Biochemist: What is the target, and where does the binder sit?

Structural biologist: It is a STAS/SEC14 domain-containing protein from Bacteroidota, possibly just one domain of it. The binder, a nanobody, sits on a helical surface. All structures and outcomes here are computed, and none has been checked by experiment.

Biochemist: I'll number each chain sequentially, without an antibody numbering scheme.

The target is: MKTVFEEDYLICHFDEESKVLHHIWKDKAKGDNFRKGLLKVYDTYIALKKDHPGLHWLADTRKLSVLPLADQQWLDDTWNELLFVQAGVKTHAVIIGDDAFAKYAMEKFKNTMNKRYASQQIKLETFVDEREAYDWFKKLNREG

The starting nanobody is: EVQLVESGGGLVQAGGSLRLSCVASGIDLEFSALAWYRQPPGNERDWVATIGIYNENYADSVKGRFTVSRDNAKNTLYLQMNSLEPEDTATYYCWDPQRAIWGQGTLVTVSS

Predicted complex (target, then binder):
């Protein structure tokens, strides 16, 4: 695993062995940094995918603050298109906090994505720890 | 206040080429992601190409025929379109994904 970039609000690693692009939100992620950070991970994914087909996407959101409504709408209207259509991410995991609100919000996200992107056969999963997410990706790598 | 202004659209014969421009103001293009979309008559907008800070990405339907590029000194995004087909007929839009801001569009018509 190597760090491909770091900001005061976001760190991004590439794990070549597991084929995972892994970004981790820090507690300073707010305002414009959220969208800029995601667009930077997008750019990194495009670069790495050229040499690593089947590259997995892992987001650790455990330290990410509750997002303003405008950013939630941006995720839904803009970001998901960038991620699943433009970048062509097929395998996506999110590490969430072990609390009821985080689990509820992520379940709604998964239901919306299953409806909207059903034809792309995207695999979306959530986990409460990093080990579980990596075990899932290792399983996918063996199957594909 | 971000503004995106497209130009360069027009009528072109199948097999021809055309270059579209998108002049950006209010953003530093060198450190931004920008995209081209197109809307064929009577259809939804379709993604064409995105240029990030370091990398370009293309829809499958245009790979090998279209090239996205930028000129940071002119704060201008380009779309070079080669081997045009009638199916490429659309209004082409420049788009800032971070701010969700669209340009006004420029019409490209490809005749047989």
């Amino acid at each position: 695993m190597k760090t491909v970039f770091e900001e005061d609000y976001l760190i991004c690693h590439f794990d070549e062995e597991s084929k995972v692009l892994h970004h981790i939100w820090k507690d300073k992620a707010k305002g414009d940094n959220f969208r800029k950070g995601l667009l930077k991970v997008y750019d990194t994914y495009i670069a790495l995918k050229k040499d690593h087909p089947g590259l997995h996407w892992l987001a650790d959101t455990r330290k990410l603050s509750v997002l303003p409504l405008a950013d939630q709408q941006w995720l839904d209207d803009t970001w998901n298109e960038l991620l699943f259509v433009q970048a062509g991410v097929k395998t996506h995991a999110v590490i969430i906090g072990d609390d009821a609100f985080a689990k509820y919000a992520m379940e709604k996200f998964k239901n919306t994505m299953n409806k909207r992107y059903a034809s792309q056969q995207i695999k979306l999963e959530t986990f409460v720890d990093e080990r579980e997410a990596y075990d899932w990706f290792k399983k996918l790598n063996r199957e594909g | 206040e971000v503004q995106l202004v497209e130009s360069g659209g027009g009528l072109v014969q199948a097999g021809g080429s055309l270059r579209l421009s998108c002049v950006a103001s209010g953003i530093d293009l060198e450190f931004s992601a920008l995209a081209w979309y197109r809307q064929p008559p009577g259809n939804e907008r379709d993604w064409v190409a995105t240029i990030g800070i370091y990398n370009e990405n293309y829809a499958d339907s245009v790979k090998g025929r279209f090239t996205v590029s930028r000129d940071n000194a002119k704060n201008t995004l380009y779309l070079q379109m080669n081997s045009l087909e009638p199916e490429d007929t659309a209004t082409y839009y420049c788009w800032d994904p971070q701010r969700a801001i669209w340009g006004q569009g420029t019409l490209v018509t490809v005749s047989s």

Take G52S with Q98N. The binder's G52, in CDR2, grazes target D43. Its Q98, in CDR3, lies against target R35 and L39 and makes a backbone hydrogen bond to R35. Which way does predicted binding move?

Structural biologist: Sharply downward. No reliable pose emerges, so there are no contacts to read, and neither mutation can be singled out.

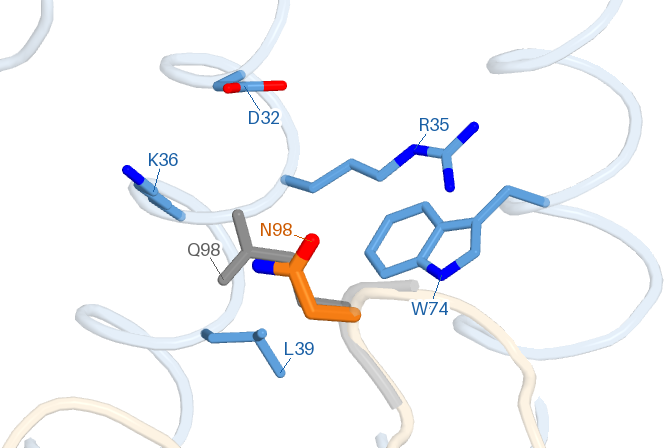
Q98N beside target D32, R35, K36, L39 and W74, with the old side chain gray, the new one orange and target residues blue. These views use one predicted model apiece and draw its polar contacts as dashes; the text goes by what most predictions agree on, which may be fewer bonds.

Biochemist: In CDR2, N55 hydrogen-bonds to target D43 and rests on I46 and A47. Does N55V retain, exceed or fall short of the baseline's predicted binding?

Structural biologist: It roughly retains it, and the baseline stays. Valine loses the hydrogen bonds but fits against all three residues, so nonpolar contact may compensate.

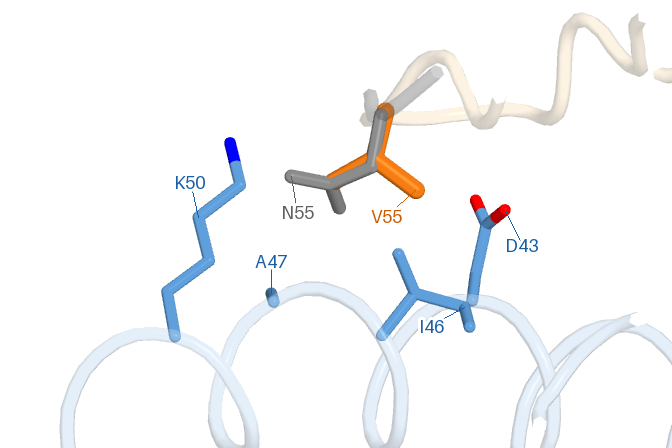
N55V with target D43, I46, A47 and K50.

Biochemist: Is predicted binding enhanced by N57D with Q98L? N57, in CDR2, touches target I46 and hydrogen-bonds to the Q86 backbone, while Q98 meets R35 and L39.

Structural biologist: No, it is greatly diminished, with no trustworthy pose. This variant alone cannot tell us which mutation is responsible.

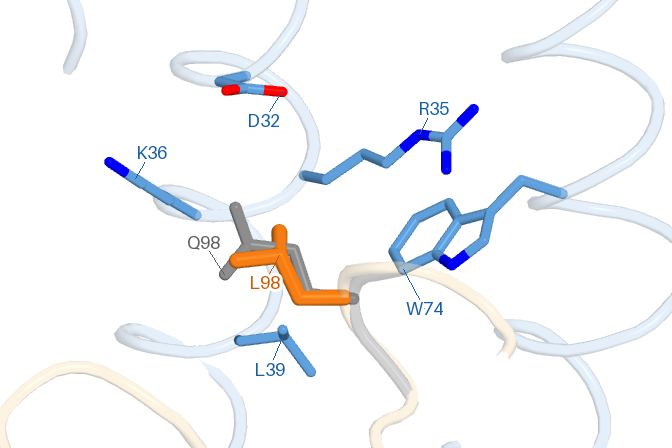
Q98L with target D32, R35, K36, L39 and W74.

Biochemist: Where does predicted binding go with Q98L alone, at that same R35 and L39 patch?

Structural biologist: Upward, making this the baseline. Leucine keeps the backbone bond and both contacts and adds target K36, while binder W95 gains target L82. It probably suits L39 and the nonpolar stems of the arginine and lysine. That implicates N57D in the previous variant, perhaps because aspartate cannot donate a hydrogen bond to a backbone carbonyl.

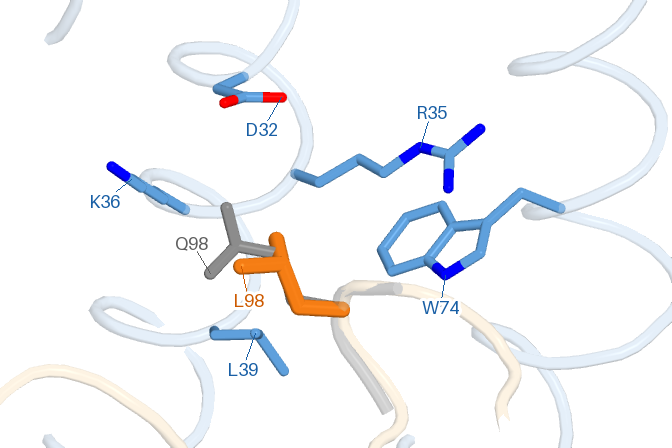
Q98L among target D32, R35, K36, L39 and W74.

Biochemist: Back to N55, bonded to target D43 and lying against I46 and A47. Does N55S match, beat or trail the baseline in the prediction?

Structural biologist: It beats it and is carried forward. Serine still bonds to D43 and touches I46 and A47, though the bond to D43's backbone goes. Binder Y37 also loses a bond to target E81, and binder P97 its contact with L82. The contacts don't explain the gain, but a small polar side chain may simply fit more easily.

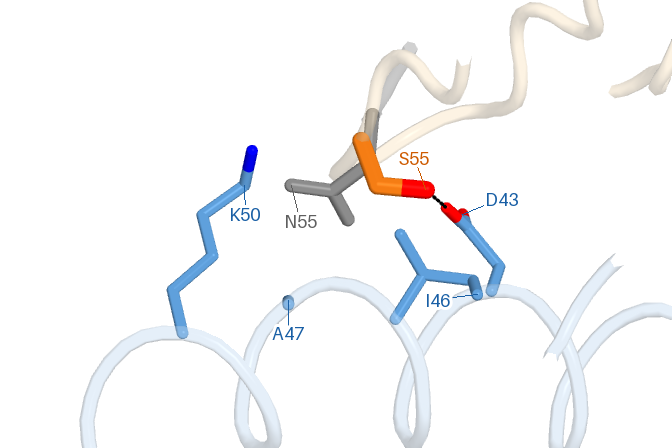
N55S with target D43, I46, A47 and K50.

Biochemist: A100, in CDR3, only brushes target T78. Does A100N improve predicted binding?

Structural biologist: No, it weakens it. Asparagine hardly reaches T78 either, and binder W95 loses target L82. The larger side chain may disturb the loop.

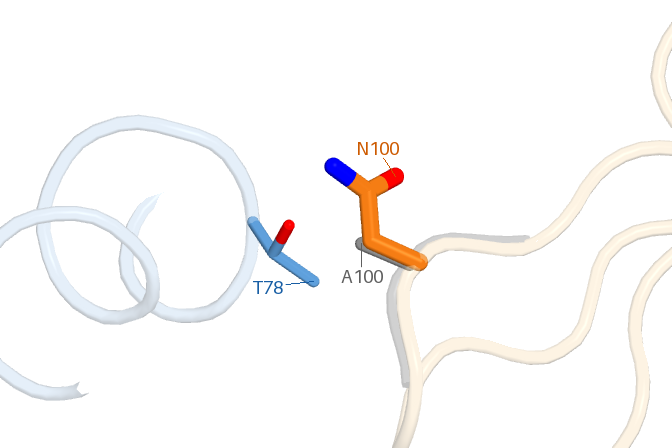
A100N with target T78.

Biochemist: Now A33L with I53T. A33, in CDR1, has no stable target contact, and I53, in CDR2, bonds to target D43 through its backbone. Which direction do the predictions take?

Structural biologist: Upward, and both mutations join the baseline. L33 reaches target Y42, while T53 keeps the backbone bond. Leucine against an aromatic ring is a plausible source of the gain, but the two mutations are not separated.

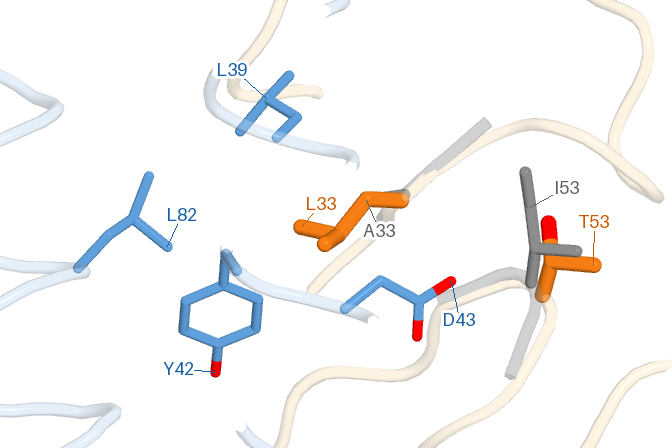
A33L and I53T with target L39, Y42, D43 and L82.

Biochemist: P97, in CDR3, sits against target L39 and makes a backbone bond to W74. Is P97W expected to equal, exceed or fall short of the baseline?

Structural biologist: It falls short. Tryptophan keeps those contacts and adds target T78, L82 and Q86, and binder L33 gains L39 and L82. But binder W95 loses T78. The bulky ring may crowd its neighbor, or the loop may need proline's rigidity.

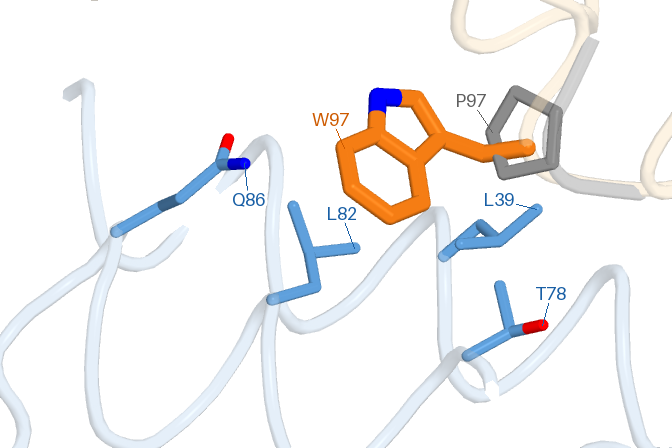
P97W with target L39, T78, L82 and Q86.

Biochemist: Binder L33 and T50, the latter in CDR2, both touch target Y42, and T50 hydrogen-bonds to Q86. Does L33Q with T50A strengthen predicted binding?

Structural biologist: No, it is diminished. Q33 meets target L39 instead, A50 scarcely reaches Y42 and loses Q86, and binder N57 loses a hydrogen bond it has been making to Y42. Loosening the hold on that tyrosine is the likely cost, though either mutation could be responsible.

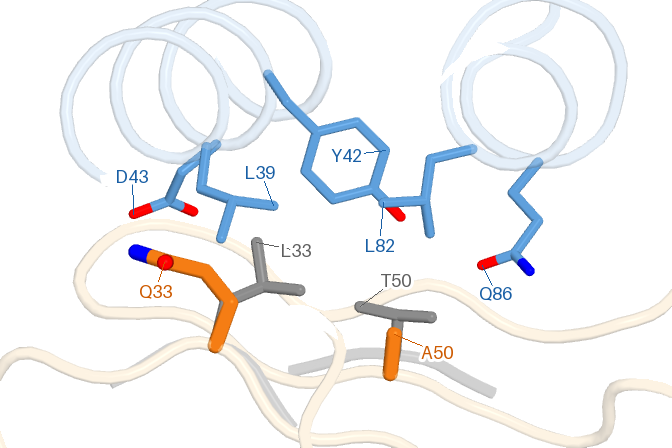
L33Q and T50A with target L39, Y42, D43, L82 and Q86.

Biochemist: F31, in CDR1, makes no lasting contact with the target. How does predicted binding move with F31G?

Structural biologist: It stays about flat, so F31 remains. Glycine makes no lasting contact either, suggesting that the ring adds little to the interface.

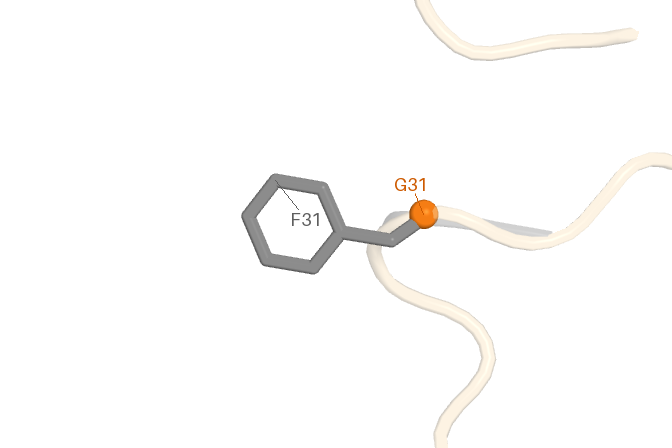
F31G, with no target residue close enough to draw.

Biochemist: T53 bonds to target D43 through its backbone. Does T53H keep, raise or lower predicted binding?

Structural biologist: It keeps it, leaving the baseline as it is. Histidine makes the same bond, which needs no particular side-chain group.

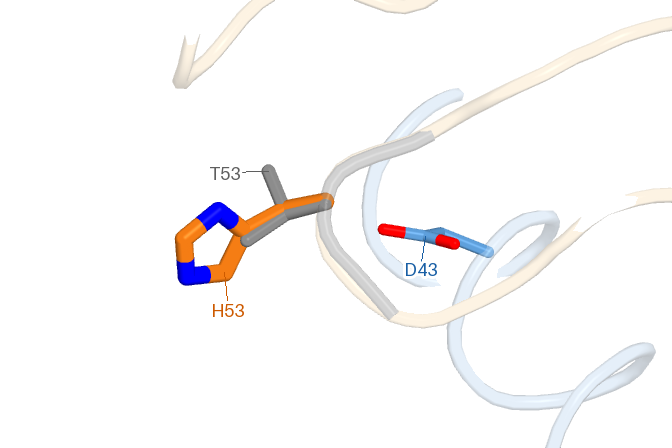
T53H with target D43.

Biochemist: At that same D43 contact, is modelled binding enhanced by T53Q?

Structural biologist: No, it is essentially unaltered, and threonine stays. Again only the backbone engages D43, which probably explains the tolerance.

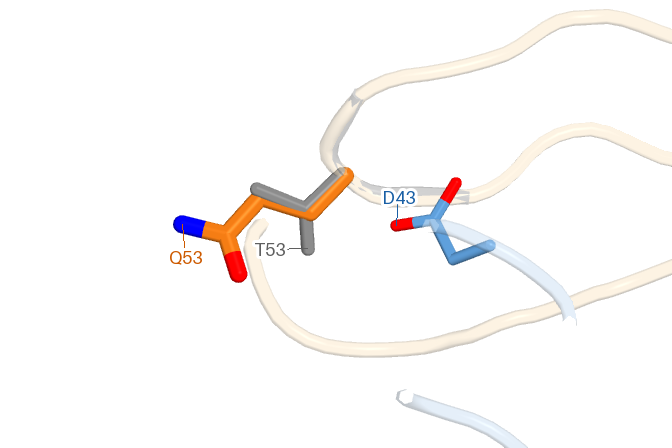
T53Q with target D43.

Biochemist: Consider L33I with S55K. L33 lies against target Y42, and S55 bonds to D43 while touching I46 and A47. Which way does predicted binding shift?

Structural biologist: Steeply downward. I33 touches target L39, Y42 and D43, but K55 loses serine's contacts and sits near target K50, another positive charge. Binder Y54 loses its backbone bond to D43, and N57 its bond to Y42. Lysine's length and charge may push CDR2 away, although L33I could contribute.

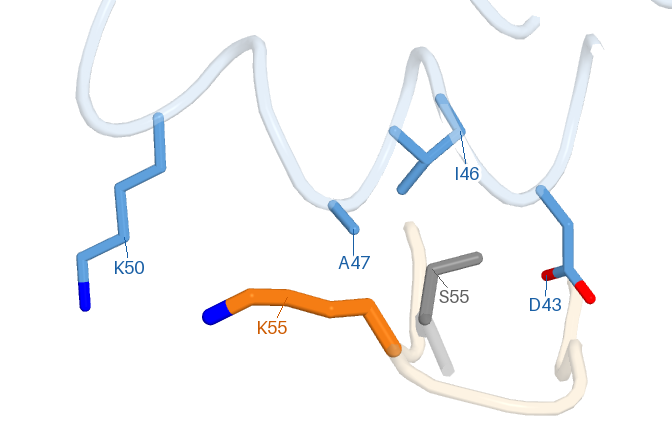
S55K with target D43, I46, A47 and K50.

Biochemist: Binder N57 bonds to target Y42 and the Q86 backbone, and touches I46. Does N57Q retain, exceed or fall short of the baseline's computed binding?

Structural biologist: It falls short. Glutamine keeps I46 and Q86 but loses Y42. One extra methylene apparently stops the amide from bridging both partners.

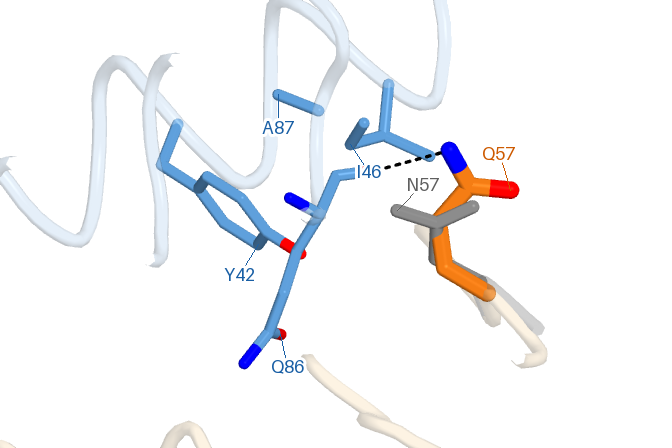
N57Q with target Y42, I46, Q86 and A87.

Biochemist: E56, in CDR2, just skims target I46. Is predicted binding enhanced by E56S?

Structural biologist: No, it is much the same, and E56 stays. Serine only grazes target I46 and K50, so this position seems peripheral.

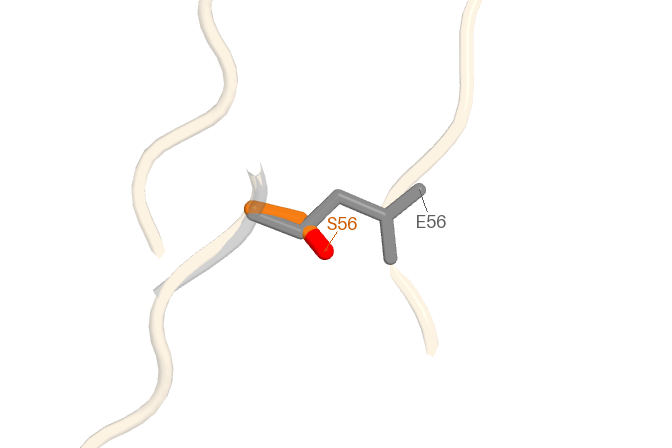
E56S, with no target residue near enough to draw.

Biochemist: Take T53S with A100S. T53 has its backbone bond to target D43, and A100 now has no consistent contact. Where does predicted binding go?

Structural biologist: Nowhere; it stays about level, and neither mutation is kept. S53 preserves the bond, and S100 only brushes target R35, W74 and T78, probably too lightly to matter.

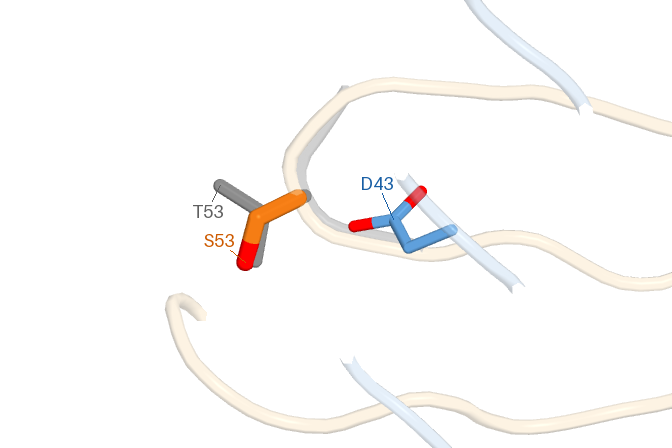
T53S with target D43.

Biochemist: Which design comes out best overall?

Structural biologist: The one carrying A33L, I53T, N55S and Q98L. Its predicted binding is far better than the starting nanobody's, and its interface is modelled with confidence.

Its sequence is: EVQLVESGGGLVQAGGSLRLSCVASGIDLEFSLLAWYRQPPGNERDWVATIGTYSENYADSVKGRFTVSRDNAKNTLYLQMNSLEPEDTATYYCWDPLRAIWGQGTLVTVSS

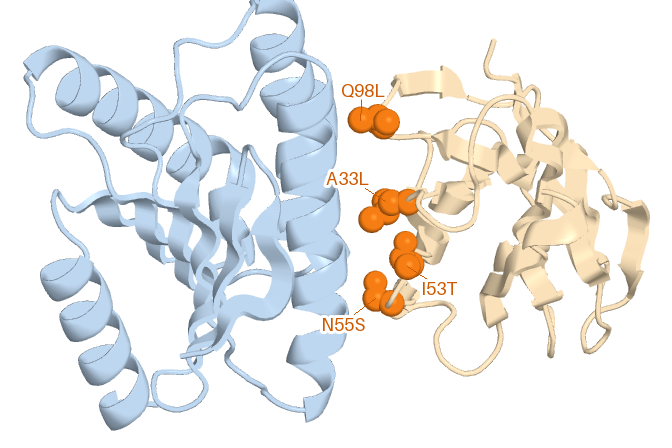
The final complex, with the target pale blue, the binder pale orange and side chains that differ from the start as orange spheres.

Biochemist: So what does this target want from a binder?

Structural biologist: The predictions favor a CDR2 backbone that bonds to target D43 from positions 53 to 55. The side chain at 53 can vary, while 55 does best with serine and tolerates valine. Target Y42 is held by binder L33, T50 and N57, with asparagine preferred at 57 for also reaching the Q86 backbone. T50 and the framework residues Y37 and W47 bond to Q86 too, though those two framework positions are untested.

In CDR3, the predictions favor leucine at 98 against target R35, K36 and L39, and proline at 97 against L39, with W95 resting on T78. Binder positions 31 and 56 appear to matter little. The predictions argue against tryptophan at 97, asparagine at 100, glutamine at 57 and removing the contacts with Y42. With less certainty, they also disfavor aspartate at 57 and lysine at 55, beside the target's K50.